The target is a C_GCAxxG_C_C family protein from Thermodesulfobacteriota.

Target sequence: MSRITGVFDKFRGGYACSQAILTEYCELFGLDCDTAMKIAAGFAAGMRMGGTCGAVTGAYMVLGLRFAHENCEVPEGRKKVYDAVRKFTERFAGIHGTVECKALLDCDVGTETGMQKAVQNNLFKTVCPKFVKTSAELLEEMISGAGQ

Starting minibinder sequence: SFSPEELEERRRLRKKLEKLKKEFEELGEKLRKLIEEGAPPEEIGNTEADMIFILIIMEYIIEVLQ

Predicted complex (target, then binder):
Amino acid sequence: MSRITGVFDKFRGGYACSQAILTEYCELFGLDCDTAMKIAAGFAAGMRMGGTCGAVTGAYMVLGLRFAHENCEVPEGRKKVYDAVRKFTERFAGIHGTVECKALLDCDVGTETGMQKAVQNNLFKTVCPKFVKTSAELLEEMISGAGQ
Amino acid sequence: SFSPEELEERRRLRKKLEKLKKEFEELGEKLRKLIEEGAPPEEIGNTEADMIFILIIMEYIIEVLQ
């Protein structure tokens, strides 16, 4: 489970949740980590709208890397990804009640005022690490068990 | 029993845990001084948040090492 300490180190160092999670899997899946950083940037704080948590969207990107078939331009080649995303989402929401960043933080970070309150109250440092932990644990379980 | 790779990872995690314990203690002393000096609420809160984050990481490592 060494990846979760790497995810925590990145998150402590200033990476967004989505970035910290995706970039821990770059080398495993042959993805350039600078590219991963840029791709994941827009998913922070529920895609800047208070939507789906960055720990969750970061996991979706990793599930895509793990499960997308060589023919993923057609729907059948994406089926395993869709199933993994659904299962991940159900399990995450079963543990934390929701996947929505604004509900998870009880703070609408999609607004300027809500983002300021989240920063002032340090919600990203004190609350979000739990979601990062859950996301990384679920990923390790799903990635090591699937396709075998 | 643990494989050689697992034993090495556990040693790495114990070393990381000790480093985090030291960081936590240093932040605790910093926090005490900030409160005594009447520092701005933001500076006190930031130090507290850093300590909470470290606790979360240490708890995870302790779980893994059990």

Nothing here is measured: all structures and effects on binding are computed predictions.

## Step 1: position 20

Modeling suggests that, on changing L to I at position 20, the binder retains about the same affinity. Binder L20, in the first helix, only grazes target R12, and isoleucine makes no steady contact. Binder I57 also stops resting against target R12, apparently at little cost. The starting design remains the parent, the design on which the next substitution is made.

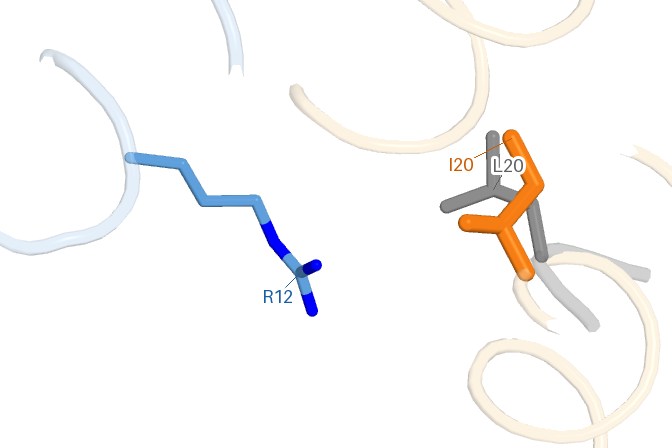
L to I at position 20 near target R12, with the old side chain in gray, the new one in orange and target residues in blue. Dashes in these pictures mark polar contacts in a single prediction; the text counts only contacts that most of the models share.

## Step 2: position 64

Once V to E at position 64 is in the sequence, affinity is predicted to be far lower. Binder V64, near the end of the second helix, just brushes target M1, and the variant cannot be placed on the target with confidence. So slight a contact does not explain the loss, though a charge may be unwelcome here. V64 stays.

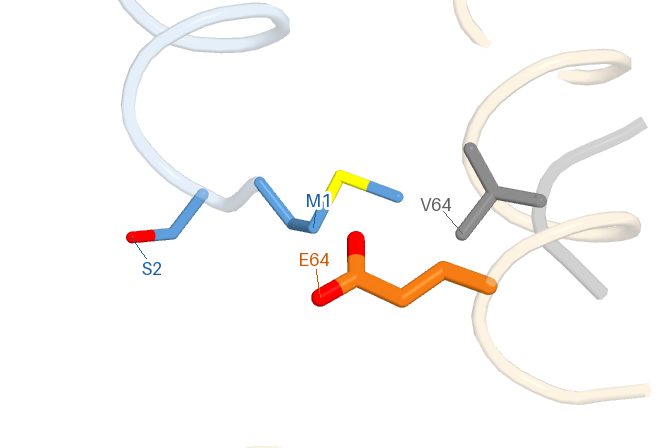
V to E at position 64, with target M1 and S2.

## Step 3: position 12

The variant with R to F at position 12 is predicted to be about as good a binder as the parent. Binder R12, in the first helix, hydrogen-bonds to target T5, whereas phenylalanine only skims that residue. The hydrogen bond therefore seems dispensable, but the ring offers no advantage and is not kept.

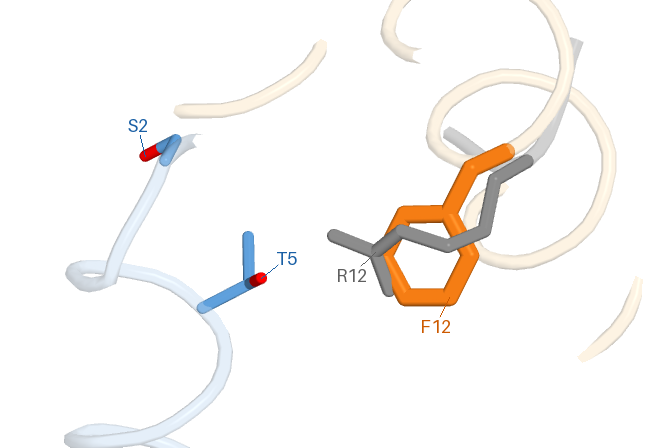
R to F at binder position 12, with target S2 and T5.

## Step 4: position 49

Under A to I at position 49, the computed affinity moves downward. Binder A49, in the second helix, nestles against target N122 and K125; with isoleucine, no reliable bound arrangement emerges. A larger, branched side chain probably does not fit where the two proteins approach so closely. The parent keeps alanine.

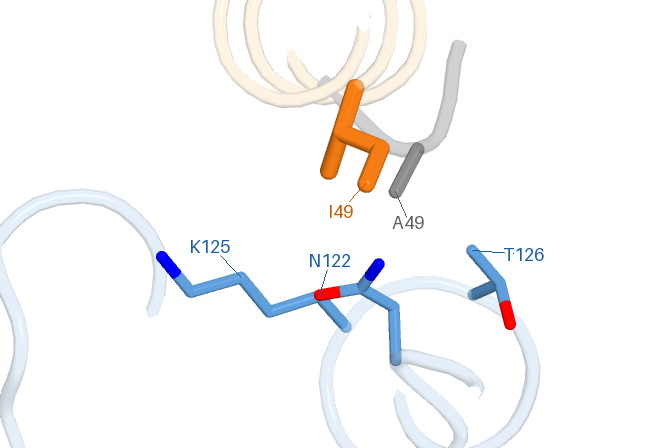
A to I at position 49, with target N122, K125 and T126.

## Step 5: position 63

The form with E to L at position 63 is predicted to grip the target far less tightly. Binder E63, late in the second helix, forms a salt bridge with target K133 while lying near the like charge of target E137. Leucine can do neither, and the variant's placement is uncertain. The lost bridge is one possible cause, and a greasy side chain beside charged residues is another. E63 stays.

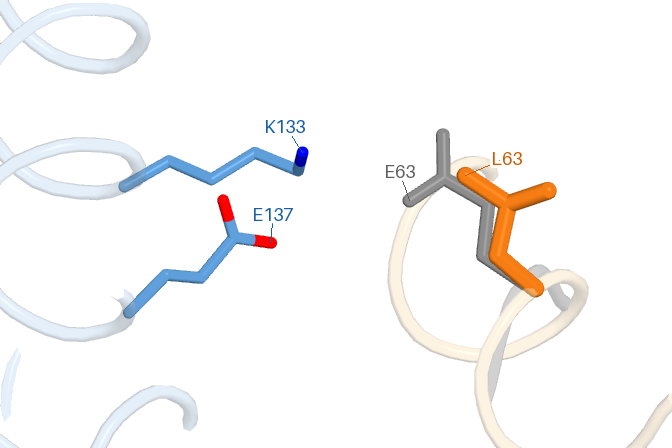
E to L at position 63, with the variant laid onto the parent's pose beside target K133 and E137.

## Step 6: position 56

Modeling suggests that, on changing I to F at position 56, the binder gains affinity. Binder I56, midway along the second helix, lies against target P129 alone. Phenylalanine keeps that contact and also reaches target F8, K130 and K133. The ring plausibly fills spare room, meeting another aromatic ring and the hydrocarbon stems of the lysines. This variant becomes the parent.

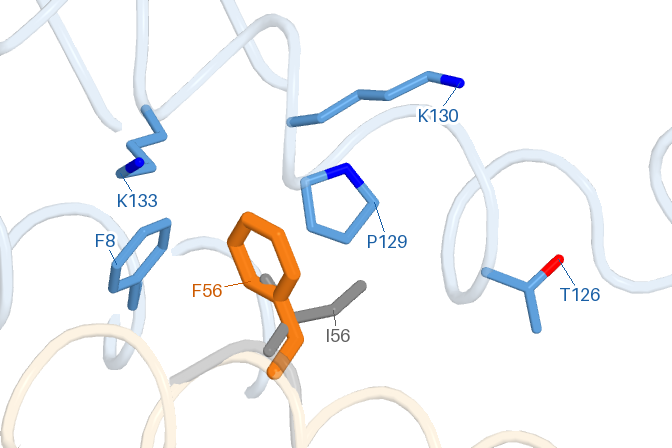
I to F at position 56, with target F8, T126, P129, K130 and K133.

## Step 7: position 63

Once E to D at position 63 is in the sequence, affinity is expected to be essentially unchanged. Aspartate keeps the negative charge but is shorter, and the salt bridge to target K133 disappears without a steady replacement. This suggests that leucine's cost in step 5 has more to do with lost charge or polarity than with that particular bridge. The parent keeps E63.

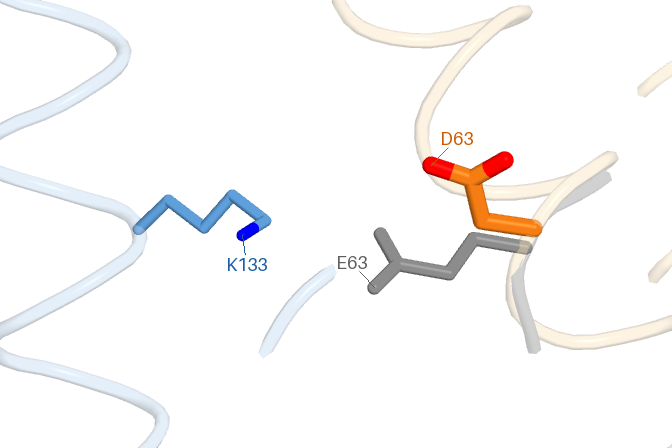
E to D at position 63, with target K133.

## Step 8: position 23

The variant with E to Y at position 23 is predicted to be a worse binder than the parent. Binder E23 reaches from the first helix to form a salt bridge with target R12. Tyrosine hardly meets that arginine, and binder F53 loses its contact with target K125. A neutral ring seems a poor replacement for the charge pair, and E23 stays.

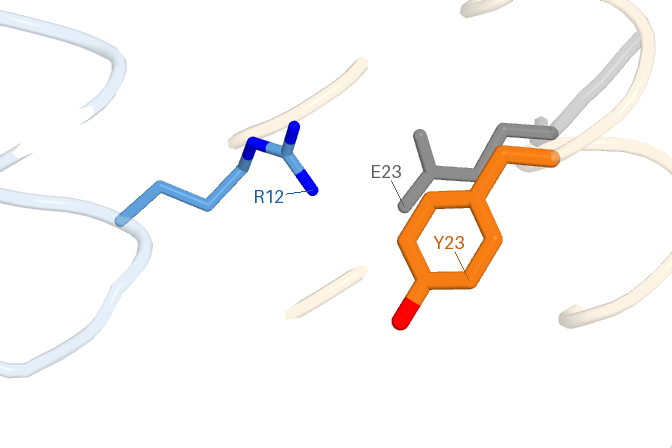
E to Y at position 23, with target R12.

## Step 9: position 52

Under I to Q at position 52, the modeled affinity moves upward. At this second-helix position, both side chains lean on target T126, so the contacts do not explain the gain. Glutamine may be a better neighbor for the polar threonine, or may favor the helix more than isoleucine does. Q52 joins F56 in the new parent.

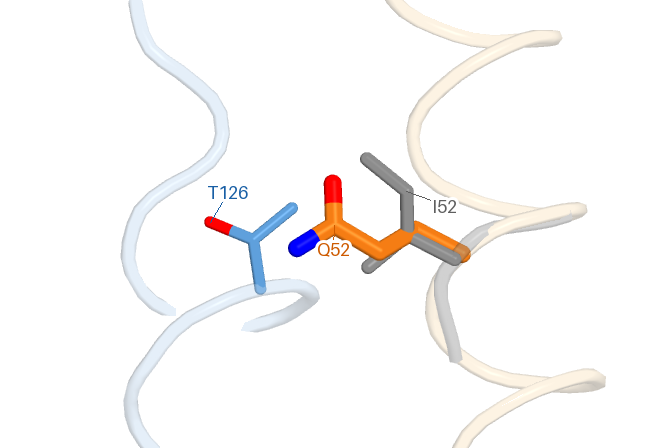
I to Q at position 52, with target T126.

## Step 10: position 12

The form with R to Y at position 12 is predicted to grip the target about as tightly as the parent. Binder R12 has no steady partner in this parent, while tyrosine settles against target S2. An added contact need not bring a benefit, perhaps because this one involves a loop at the tip of the target's chain. The substitution is not kept.

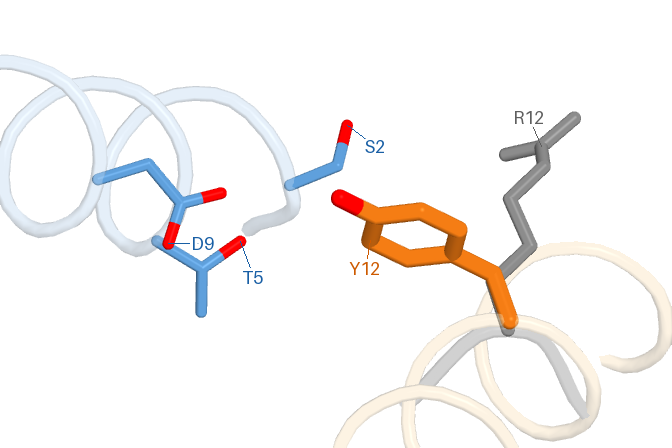
R to Y at binder position 12, with target S2, T5 and D9.

## Step 11: position 42

Modeling suggests that, on changing E to Q at position 42, the binder gains affinity. Binder E42, early in the second helix, has no lasting contact with the target. Glutamine lies against target Q120 and hydrogen-bonds to its backbone. An amide can donate a hydrogen bond where a carboxylate of similar size cannot, which may account for the gain. Q42 is carried forward.

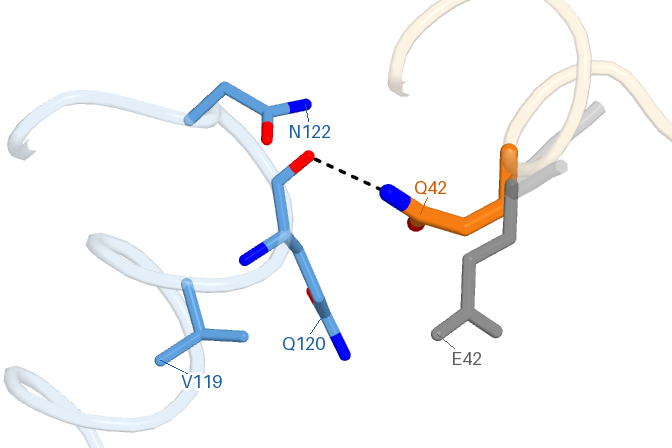
E to Q at position 42, with target V119, Q120 and N122.

## Step 12: position 56

Once F to P at position 56 is in the sequence, affinity is predicted to be far lower. Binder F56 contacts target F8, P129, K130 and K133, whereas the proline variant yields no trustworthy complex. Proline removes the aromatic ring and lacks the backbone hydrogen that helps hold a helix together, so it likely harms both packing and shape. F56 stays.

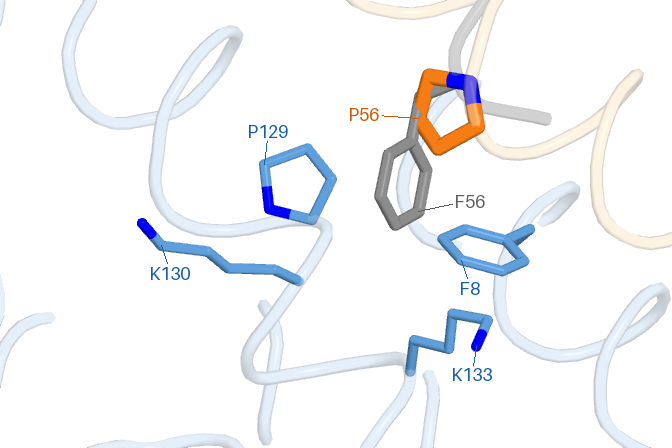
F to P at position 56, with target F8, P129, K130 and K133.

## Step 13: position 12

The variant with R to M at position 12 is predicted to be a worse binder than the parent. Binder R12 now only grazes target S2, and methionine finds no steady partner. The contacts leave this loss unexplained, and lost charge is an unconvincing reason, since earlier parents tolerate uncharged phenylalanine and tyrosine here. Arginine is retained.

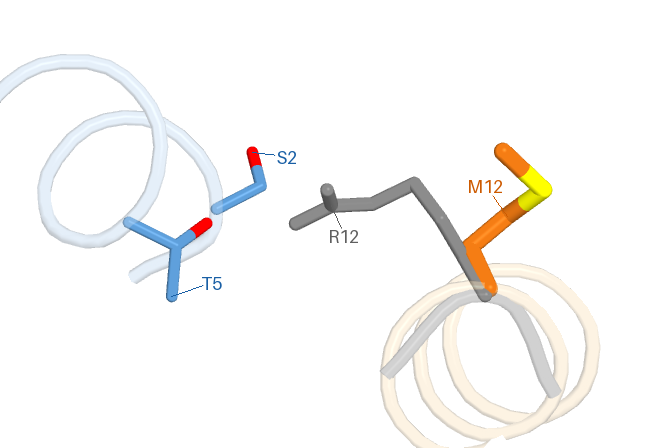
R to M at binder position 12, with target S2 and T5.

## Step 14: position 50

Under D to F at position 50, the computed affinity moves sharply downward. Binder D50, in the second helix, forms a salt bridge with target K125, while phenylalanine lies against target R12 instead. Binder A49 also loses touch with target K125, and binder I54 with target R12. The ring appears to cost a charge pair and disturb its neighbors, which its own contact cannot repay. D50 stays.

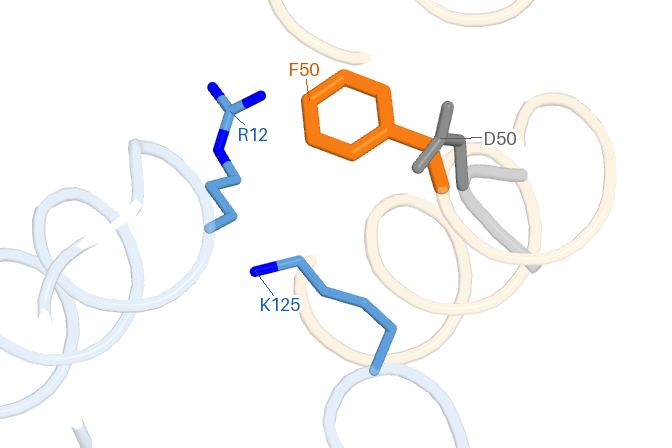
D to F at position 50, with target R12 and K125.

## Step 15: position 23

The form with E to F at position 23 is predicted to grip the target far less tightly. As with tyrosine, the salt bridge to target R12 gives way to a glancing contact, and binder F53 parts from target K125. Seeing the same pattern with both rings strengthens the inference that the negative charge matters here. The parent keeps E23.

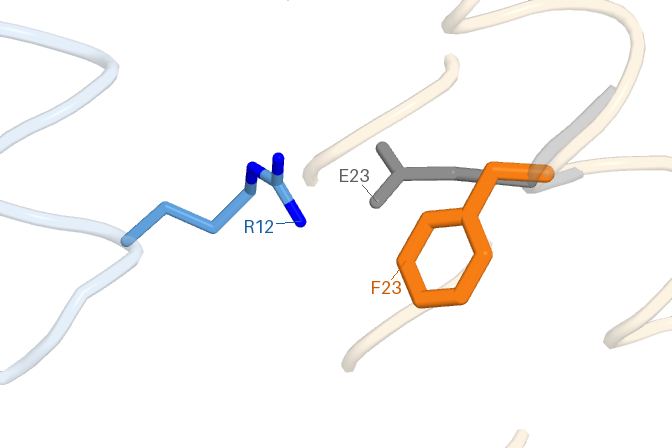
E to F at position 23, with target R12.

## Step 16: position 5

Modeling suggests that, on changing E to A at position 5, the binder retains about the same affinity. The position lies early in the first helix, and neither side chain makes steady contact with the target, which fits the neutral result. The substitution is not kept.

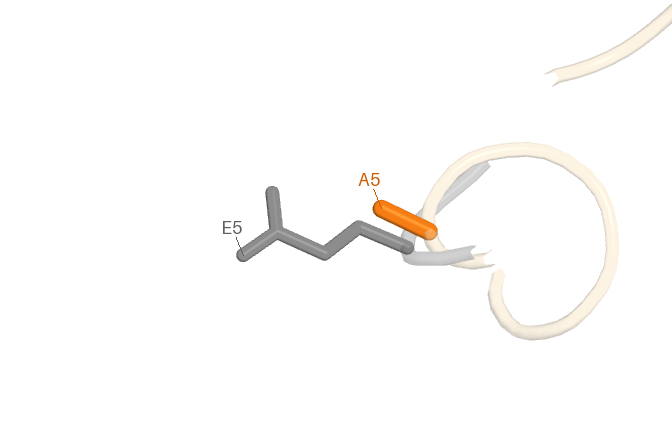
E to A at position 5, with no target residue near enough to be drawn.

## The resulting design

The best design is the parent formed in step 11, carrying E to Q at position 42, I to Q at position 52 and I to F at position 56. It is predicted to bind far better than the starting design, and its interface is modeled with confidence.

Final sequence: SFSPEELEERRRLRKKLEKLKKEFEELGEKLRKLIEEGAPPQEIGNTEADMQFILFIMEYIIEVLQ

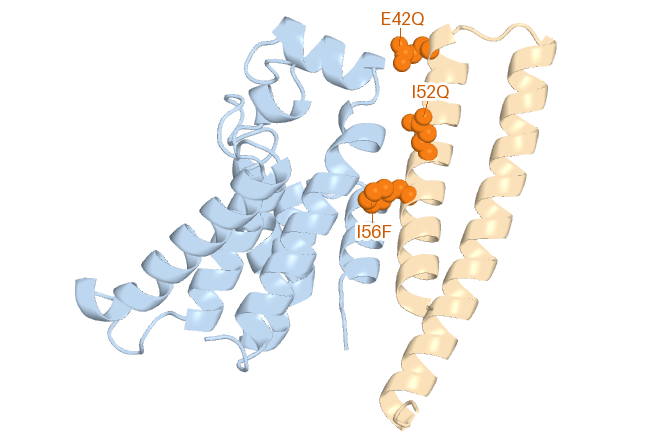
The whole final complex, with the target in pale blue, the binder in pale orange and the side chains that differ from the start as orange spheres.

## What this target wants

The predictions favor a second helix with a hydrophobic, aromatic center. Binder F53, F56, I57 and Y60 together cover a patch that includes target F8, F11 and P129. Of these, only position 56 is varied, and there phenylalanine does better than isoleucine.

Around that center, the predictions favor polar and charged side chains. These are acids at binder positions 23 and 50, facing target R12 and K125, and glutamines at positions 42 and 52, facing target Q120 and T126. Position 63 accepts either acid, and position 49 appears to need something small. Binder K16 pairs with target D9 and binder N46 hydrogen-bonds to target N122, though neither is tested.

The predictions argue against aromatic rings in place of the acids at binder positions 23 and 50, isoleucine at 49, proline at 56, leucine at 63 and glutamate at 64. The substitutions tried at the peripheral positions 5, 12 and 20 offer no predicted gain, and methionine at 12 is best avoided.